Scientist: The target is an HMA domain-containing protein from Sphingobacteriales: MTHQPTEPNNVLVFKTSIVNEADRQKITEVLNGHTCIEQWHIDLDDCDKVLRVVTNELSAPSIIELVNQKGYLCVELL

The starting antibody Fv, numbered sequentially along each chain, is: VH: QVQLVQSGAEVKKPGASVKVSCKAFGYTYTSNRIHWVRQAPGQGLEWVGWINIKLDTTNYAQKFQGRVTMTRDTSISTAYMELSRLRSDDTAVYYCARKQRGPKHKVIWGQGTMVTVSS VL: DIQMTQSPSSVSASVGDRVTIACRASESIISVLNWYQQRPGKAPQLLIYAASNLSSGVPSRFSGSGSGTDFTLTINSLQPEDFATYYCQQKWSPTLTFGGGTKLEIK

Folding the sequences together gives this model.
């Protein structure tokens, strides 16, 4: 084991149509309940409603599918 | 260098409860989720549930809803799984497991705890 | 819960053989599927994550493929240490499920 305590995390970033607290609550259930999502954050003050997801196991298309299944648009920001 | 050490074997009667502990030793960056998986003698793997120790949230397999409770004590780096109203078909080795974060994609398993339920 | 069906339940093979194990999900799991190897008396070990990616340290004779509902684990040129039980596991649903397992025995 190396002396370094931390390994890199993958952070994926998306523009979304999650616009208010009610929308955030709906998405919270699916994101907090997903085994492969370590952390996430959504910036409702950002004009793009930016969603950041920390994961090493899910691809951007998979996260898009999760968000789309709840009725919200989601596009990866490069 | 992370090791998961589980509590010792348990013998229980039908109707009782059992609480298995899983203590983490060593230092590494691991997922916030601790999984519990059981295996009856000669049988396959069965996922019981997970606990997210940061959020203190849980998800359980449908089969165990209402009978299992997963908790943690972060001050001693320990997770617990309690199974109530035991029956003979709950006899199994119970494992805790935790994914190491990062590109290695390793899963760290406890040594297993044999729980025997007999009348 | 999403049901995971493995086939065959057991297979006999010789060292050097190529073996294919199938796993079918009752509904789409995209590609969020793990494969585990379990040797007798040991805890399982992760072989493959996200359907096709080798975990660190896993020999290249192991490979995974598939998406949606149908997945395959292939072992090329079996070695003596590969005689074990293999499990698929979906991680797409909030509730995870394993397949029933495939026991690989020496012929």
């Amino acid at each position: 084991m190396t002396h370094q305590p931390t390994e890199p995390n993958n952070v994926l970033v998306f523009k979304t149509s999650i616009v208010n607290e009610a929308d955030r609550q709906k998405i919270t259930e699916v994101l907090n309940g997903h085994t492969c999502i370590e952390q996430w954050h959504i910036d409702l003050d950002d004009c793009d409603k930016v969603l950041r997801v920390v994961t090493n196991e899910l691809s951007a298309p998979s996260i898009i599918e999760l968000v789309n299944q709840k009725g919200y648009l989601c596009v990866e920001l490069l | 260098q992370v090791q998961l050490v589980q509590s010792g074997a348990e013998v229980k009667k039908p109707g009782a409860s059992v609480k298995v502990s899983c203590k983490a030793f060593g230092y590494t960056y691991t997922s916030n989720r601790i999984h519990w998986v059981r295996q009856a003698p000669g049988q396959g793997l069965e996922w019981v549930g997970w606990i997210n120790i940061k959020l203190d949230t849980t998800n359980y397999a449908q089969k165990f809803q209402g009978r299992v409770t997963m908790t943690r004590d972060t001050s001693i780096s320990t997770a617990y799984m309690e199974l109530s109203r035991l029956r003979s078909d709950d006899t199994a080795v119970y494992y805790c497991a935790r994914k190491q974060r990062g590109p290695k994609h390793k899963v760290i398993w406890g040594q297993g705890t044999m729980v025997t339920v007999s009348s | 819960d999403i049901q995971m069906t493995q086939s065959p339940s057991s297979v006999s093979a010789s060292v050097g053989d190529r073996v294919t194990i199938a796993c079918r999900a009752s509904e789409s799991i995209i590609s969020v599927l793990n494969w585990y190897q379990q040797r007798p008396g040991k805890a399982p070990q992760l072989l493959i994550y996200a359907a096709s990616n080798l975990s660190s340290g896993v020999p290249s004779r192991f490979s995974g493929s598939g998406s949606g509902t149908d997945f395959t684990l292939t072992i090329n040129s079996l070695q003596p240490e590969d005689f074990a039980t293999y499990y698929c596991q979906q991680k797409w649903s909030p509730t995870l499920t394993f397949g029933g397992g495939t026991k690989l025995e020496i012929k």

Colleague: All structures and binding effects here are computed predictions, with no experimental measurements behind them.

Scientist: What does heavy-chain S31R/R101S do?

Colleague: Predicted affinity decreases, so the starting design remains the current lead. Heavy-chain S31 hydrogen-bonds to target E38, and heavy-chain R101 forms a salt bridge with it. Losing those partners may be the cost, but the mutant's pose is too uncertain to tell.

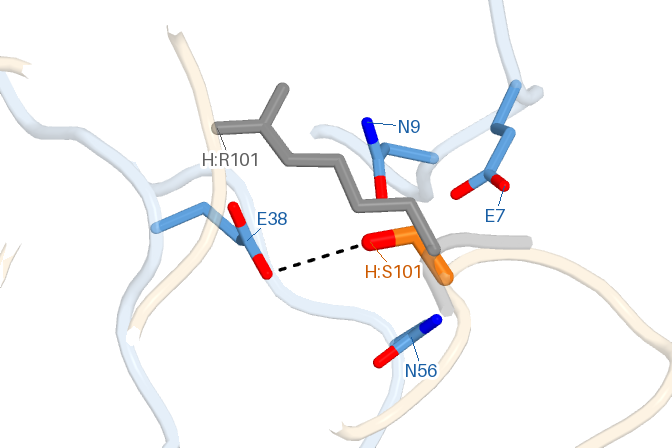
Heavy-chain R101S near target E38 and N56, with the old side chain gray, the new one orange and target residues blue. Each close-up shows one of several predicted models, with close polar atoms joined by dashes; the discussion ignores those that don't recur across predictions.

Scientist: How about heavy-chain R33F/K104S?

Colleague: Predicted affinity increases greatly, making this the current lead. Heavy-chain R33 hydrogen-bonds to the backbone of target H34, T35 and I37, whereas phenylalanine rests against H34 and T35. The pose shifts, and heavy-chain K99 gains a salt bridge to target E38. Heavy-chain 104 makes no lasting contact either way, so the ring is the likelier cause, though it isn't isolated.

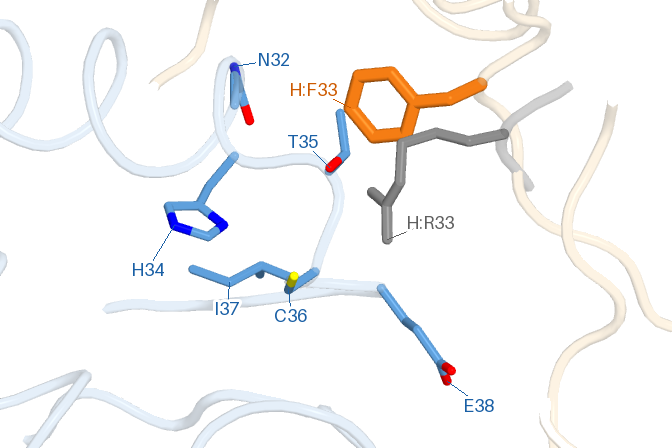
Heavy-chain R33F beside target H34, T35 and I37.

Scientist: And heavy-chain Y27W with light-chain W92H?

Colleague: That pair is predicted to be deleterious and is dropped. Light-chain W92 lies against target helix residues S62, E65 and L66. Histidine keeps the backbone hydrogen bond to target H34 and adds a bond to E65, but loses that packing, probably a poor trade. Neither residue at heavy-chain 27 steadily contacts the target.

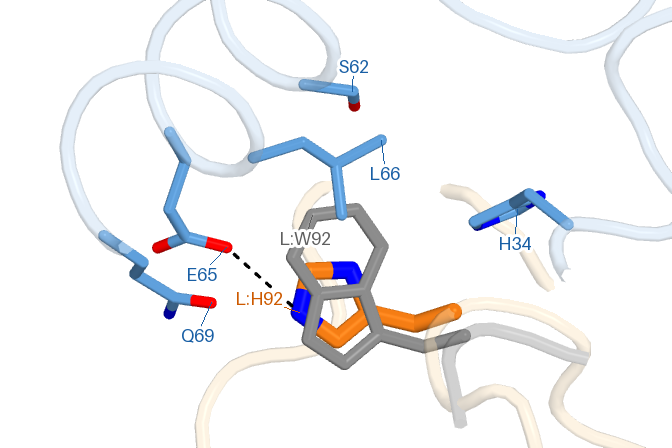
Light-chain W92H with target H34, S62, E65 and L66.

Scientist: What about light-chain W92S alone?

Colleague: Predicted affinity decreases sharply, so tryptophan stays. Serine keeps neither the helix packing nor the bond to target H34. The pose moves, and light-chain V32 leaves target L58. This single mutation suggests that the large ring helps seat the antibody.

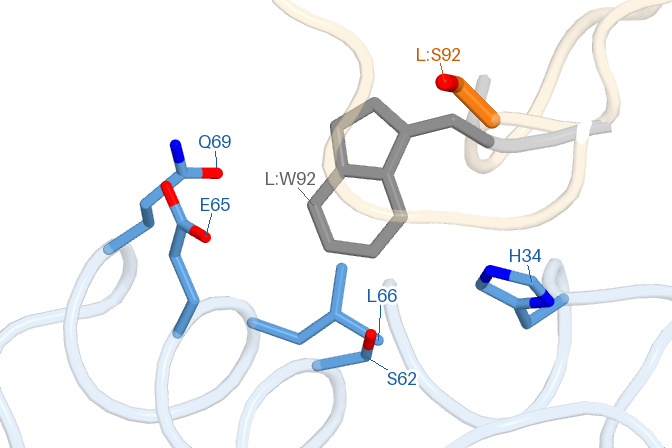
Light-chain W92S near target H34, S62, E65 and L66.

Scientist: What happens with heavy-chain F33H and light-chain I30F?

Colleague: Together they are predicted to be deleterious, and the current lead stands. Heavy-chain H33 still touches target T35 but loses target H34. Light-chain I30 only grazes target S62 and E65, while phenylalanine settles against E65. The heavy-chain loss may outweigh that gain, but this design cannot separate them.

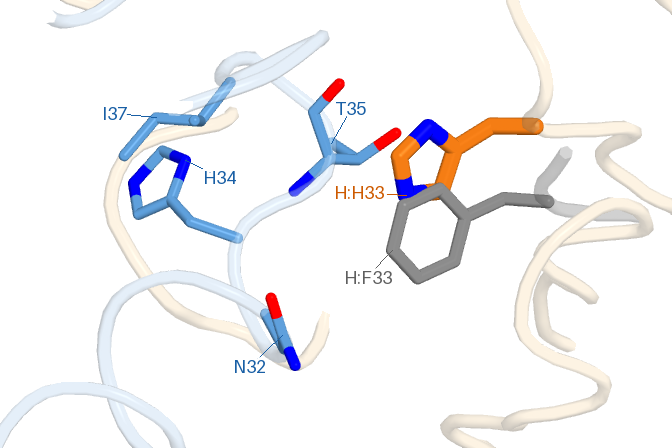
Heavy-chain F33H beside target H34 and T35.

Scientist: And heavy-chain F33R with light-chain K91L?

Colleague: There is a large decrease in predicted affinity, so neither is kept. Arginine regains hydrogen bonds to the target backbone but gives up the ring's packing against target H34, and the pose shifts. Light-chain L91 touches target T35 and C36 but cannot replace lysine's salt bridge to target E57. Either loss could matter.

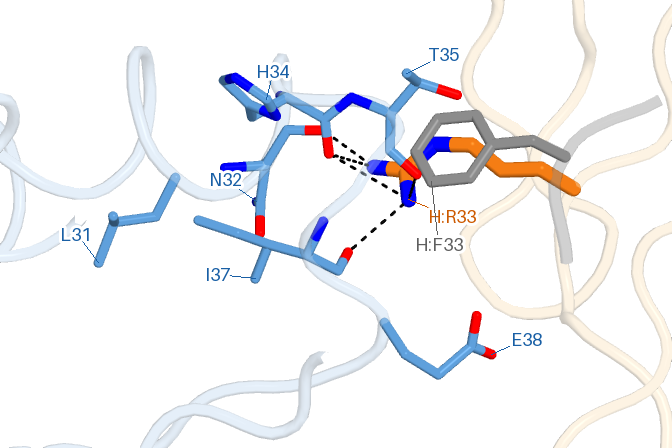
Heavy-chain F33R with target N32, H34, T35 and I37.

Scientist: What does light-chain I30F do by itself?

Colleague: It is predicted to be beneficial and joins the current lead. Where isoleucine hardly reaches the target helix, phenylalanine covers P61, S62 and E65, plausibly because its ring offers a broader surface. Heavy-chain K99 also gains a salt bridge to target E57. This points to heavy-chain F33H as the liability in the earlier pairing.

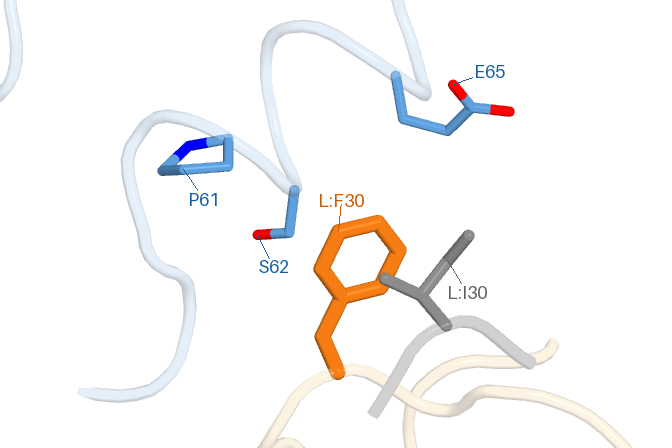
Light-chain I30F beside target P61, S62 and E65.

Scientist: How does heavy-chain K99L/S104K fare?

Colleague: It is predicted to be strongly deleterious and is set aside. Heavy-chain K99 pairs with both target E38 and E57, whereas uncharged leucine merely brushes E57. Heavy-chain H105 also loses target N56. Heavy-chain 104 still has no stable contact, so the lost salt bridges are the more evident explanation.

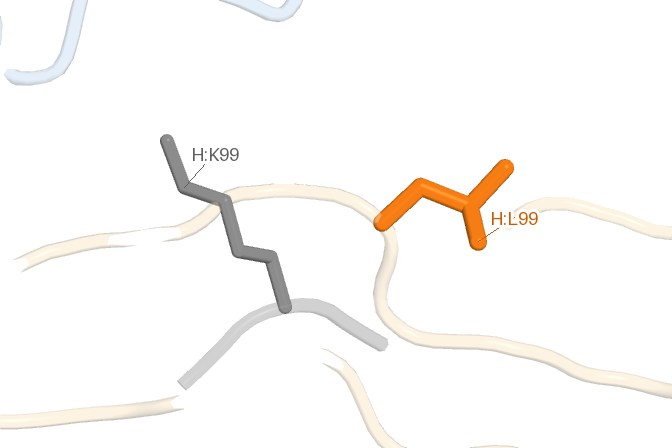
Heavy-chain K99L, with the old binder overlaid on the new pose and no target residue near enough to draw.

Scientist: What about heavy-chain Y29S?

Colleague: It is predicted to be neutral, so tyrosine stays. Tyrosine has no persistent contact in the current lead, while serine touches target Q4 and P5. Those contacts near the target's N-terminus apparently add little.

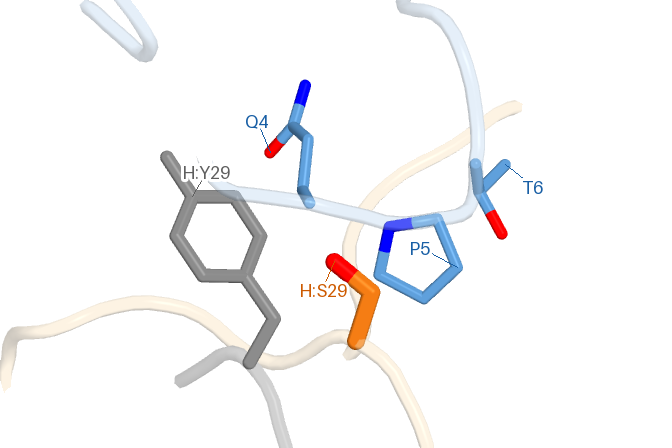
Heavy-chain Y29S near target Q4, P5 and T6.

Scientist: And heavy-chain H105L with light-chain F30L?

Colleague: Predicted affinity is about unchanged, and the current lead holds. Heavy-chain 105 switches from target N56 to E57, and heavy-chain K99 gains a hydrogen bond to the backbone of target T35. Light-chain L30 keeps target S62 but loses P61 and E65. A gain and a loss may cancel.

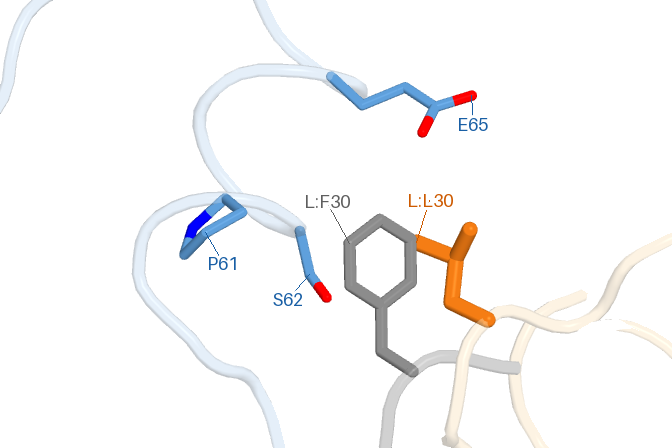
Light-chain F30L with target P61, S62 and E65.

Scientist: What does light-chain Y49H do?

Colleague: This framework mutation is predicted to be neutral and isn't adopted. Tyrosine skims target N56 and E57, and histidine skims only N56, consistent with a peripheral position.

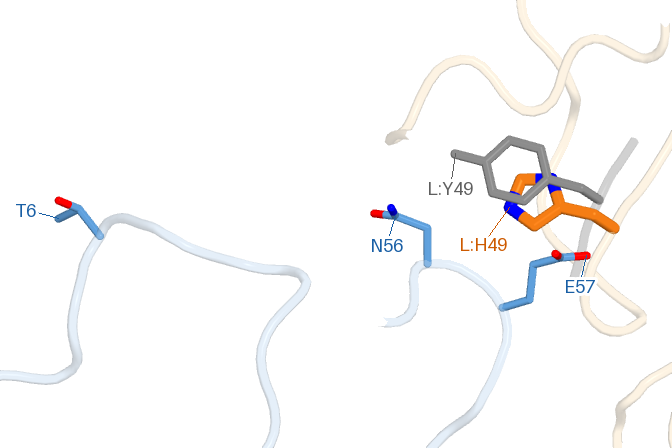
Light-chain Y49H near target N56 and E57.

Scientist: How about heavy-chain T57I/H105L?

Colleague: Predicted affinity increases, and both enter the current lead. Heavy-chain T57 has no settled contact, but isoleucine reaches target N32. Heavy-chain L105 again trades target N56 for E57. Heavy-chain K99 bonds to the backbone of target T35, and heavy-chain R101 gains a salt bridge to target E38. Added nonpolar packing may steady these polar contacts, though neither mutation can take sole credit.

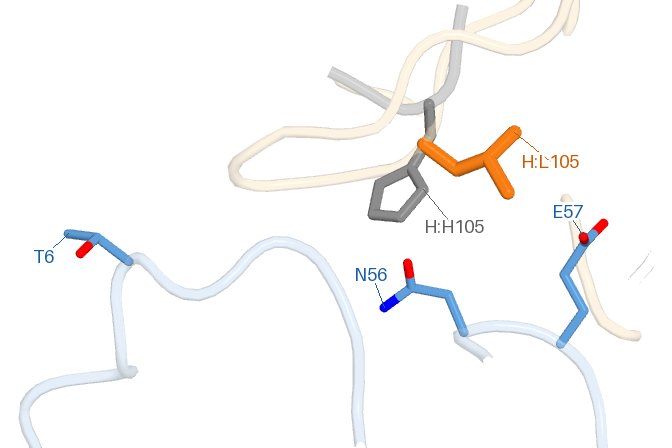
Heavy-chain H105L beside target N56 and E57.

Scientist: What happens with heavy-chain K99Y and light-chain F30R?

Colleague: The combination is predicted to be neutral and isn't carried forward. Tyrosine loses lysine's salt bridges to target E38 and E57 and its bond to T35. Arginine exchanges phenylalanine's helix packing for a salt bridge to target E65. That bridge, plus new hydrogen bonds from heavy-chain S31 and N32 to target E38, may compensate, so the lysine isn't indispensable in every setting.

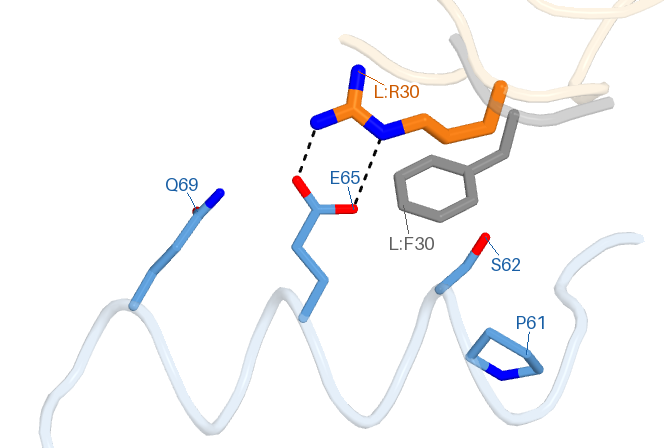
Light-chain F30R with target P61, S62 and E65.

Scientist: And light-chain V32I/W92L?

Colleague: Predicted affinity decreases steeply, leaving the current lead in place. Isoleucine contacts target L58 just as valine does. Leucine retains the backbone bond to target H34 but loses tryptophan's packing against target S62, E65 and L66, suggesting that the bond alone is insufficient.

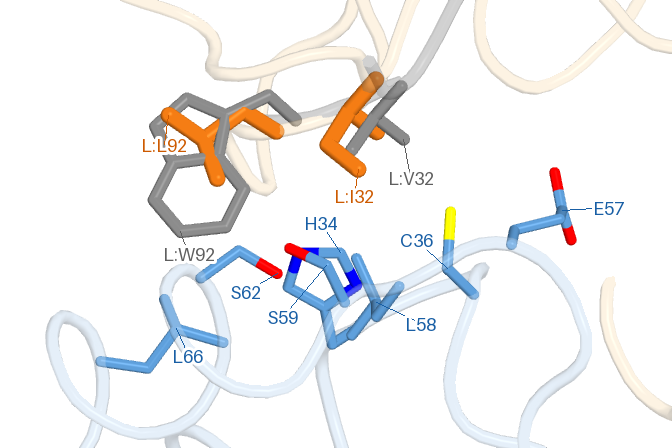
Light-chain V32I/W92L near target H34, L58, S62 and L66.

Scientist: What about heavy-chain F33R/L105G?

Colleague: This design is predicted to be strongly deleterious and is dropped. Arginine bonds to the backbone of target T35 and I37 but loses the ring's contact with target H34. Glycine has no side chain to rest against target E57, and the pose shifts. Both mutations remove packing, so both may contribute.

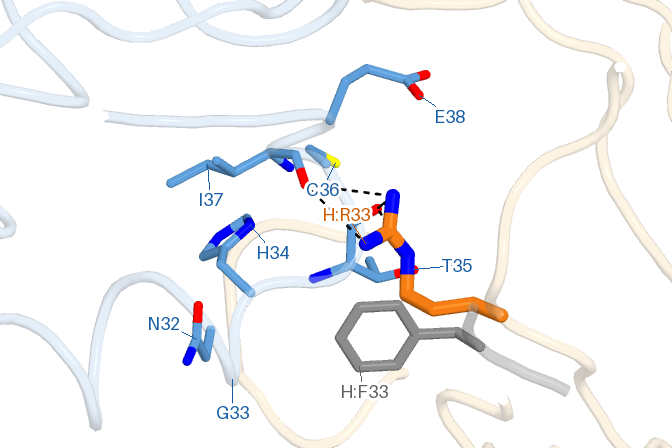
Heavy-chain F33R beside target H34, T35 and I37.

Scientist: And heavy-chain H35S with light-chain W92T?

Colleague: Predicted affinity decreases, so neither is kept. Serine loses histidine's contact with target T35. Threonine gives up tryptophan's helix packing and only grazes target H34. Light-chain S93 picks up target G33 and H34, which may soften the loss.

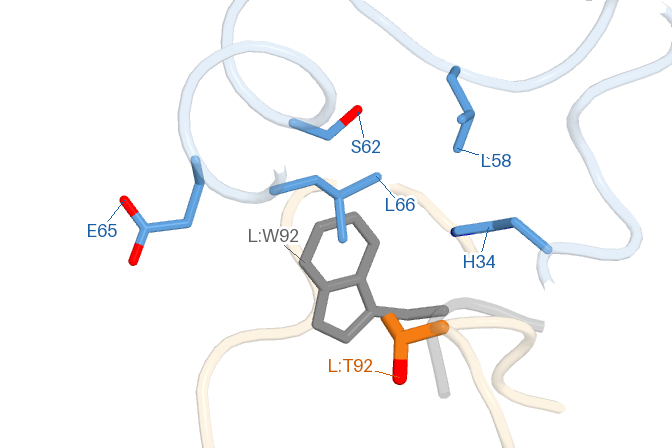
Light-chain W92T with target H34, S62, E65 and L66.

Scientist: Which design ranks highest overall?

Colleague: The one carrying heavy-chain R33F/T57I/K104S/H105L and light-chain I30F. Its predicted affinity is far above the start's, and its interface is confidently modelled. Its sequence is: VH: QVQLVQSGAEVKKPGASVKVSCKAFGYTYTSNFIHWVRQAPGQGLEWVGWINIKLDITNYAQKFQGRVTMTRDTSISTAYMELSRLRSDDTAVYYCARKQRGPSLKVIWGQGTMVTVSS VL: DIQMTQSPSSVSASVGDRVTIACRASESIFSVLNWYQQRPGKAPQLLIYAASNLSSGVPSRFSGSGSGTDFTLTINSLQPEDFATYYCQQKWSPTLTFGGGTKLEIK

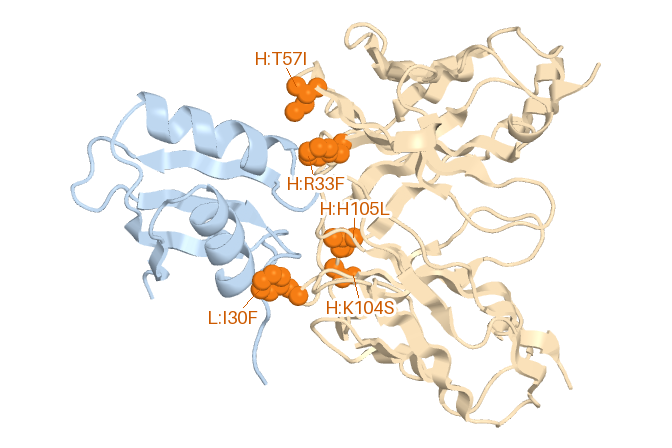
The whole final complex, with the target pale blue, the binder pale orange and side chains that differ from the start as orange spheres.

Scientist: So what does this target want from a binder?

Colleague: The predictions favor aromatic packing at two patches. Light-chain W92 and F30 cover the target helix at P61, S62, E65 and L66, and single mutations support both choices. Heavy-chain F33 lies against target H34 and T35, with heavy-chain H35 and W50 also touching T35. Aliphatic side chains at heavy-chain 57 and 105, favored as a pair, reach target N32 and E57.

Positive charge suits target E38 and E57, supplied by heavy-chain K99 and R101 and light-chain K91, although other contacts can apparently make up for K99.

The predictions argue against shrinking light-chain W92. Judging from paired mutations, they also disfavor arginine or histidine at heavy-chain 33, leucine in place of either interface lysine, and very small residues at heavy-chain 35 or 105. At heavy-chain 33 and light-chain 92, extra hydrogen bonds appear a poor substitute for a well-seated ring.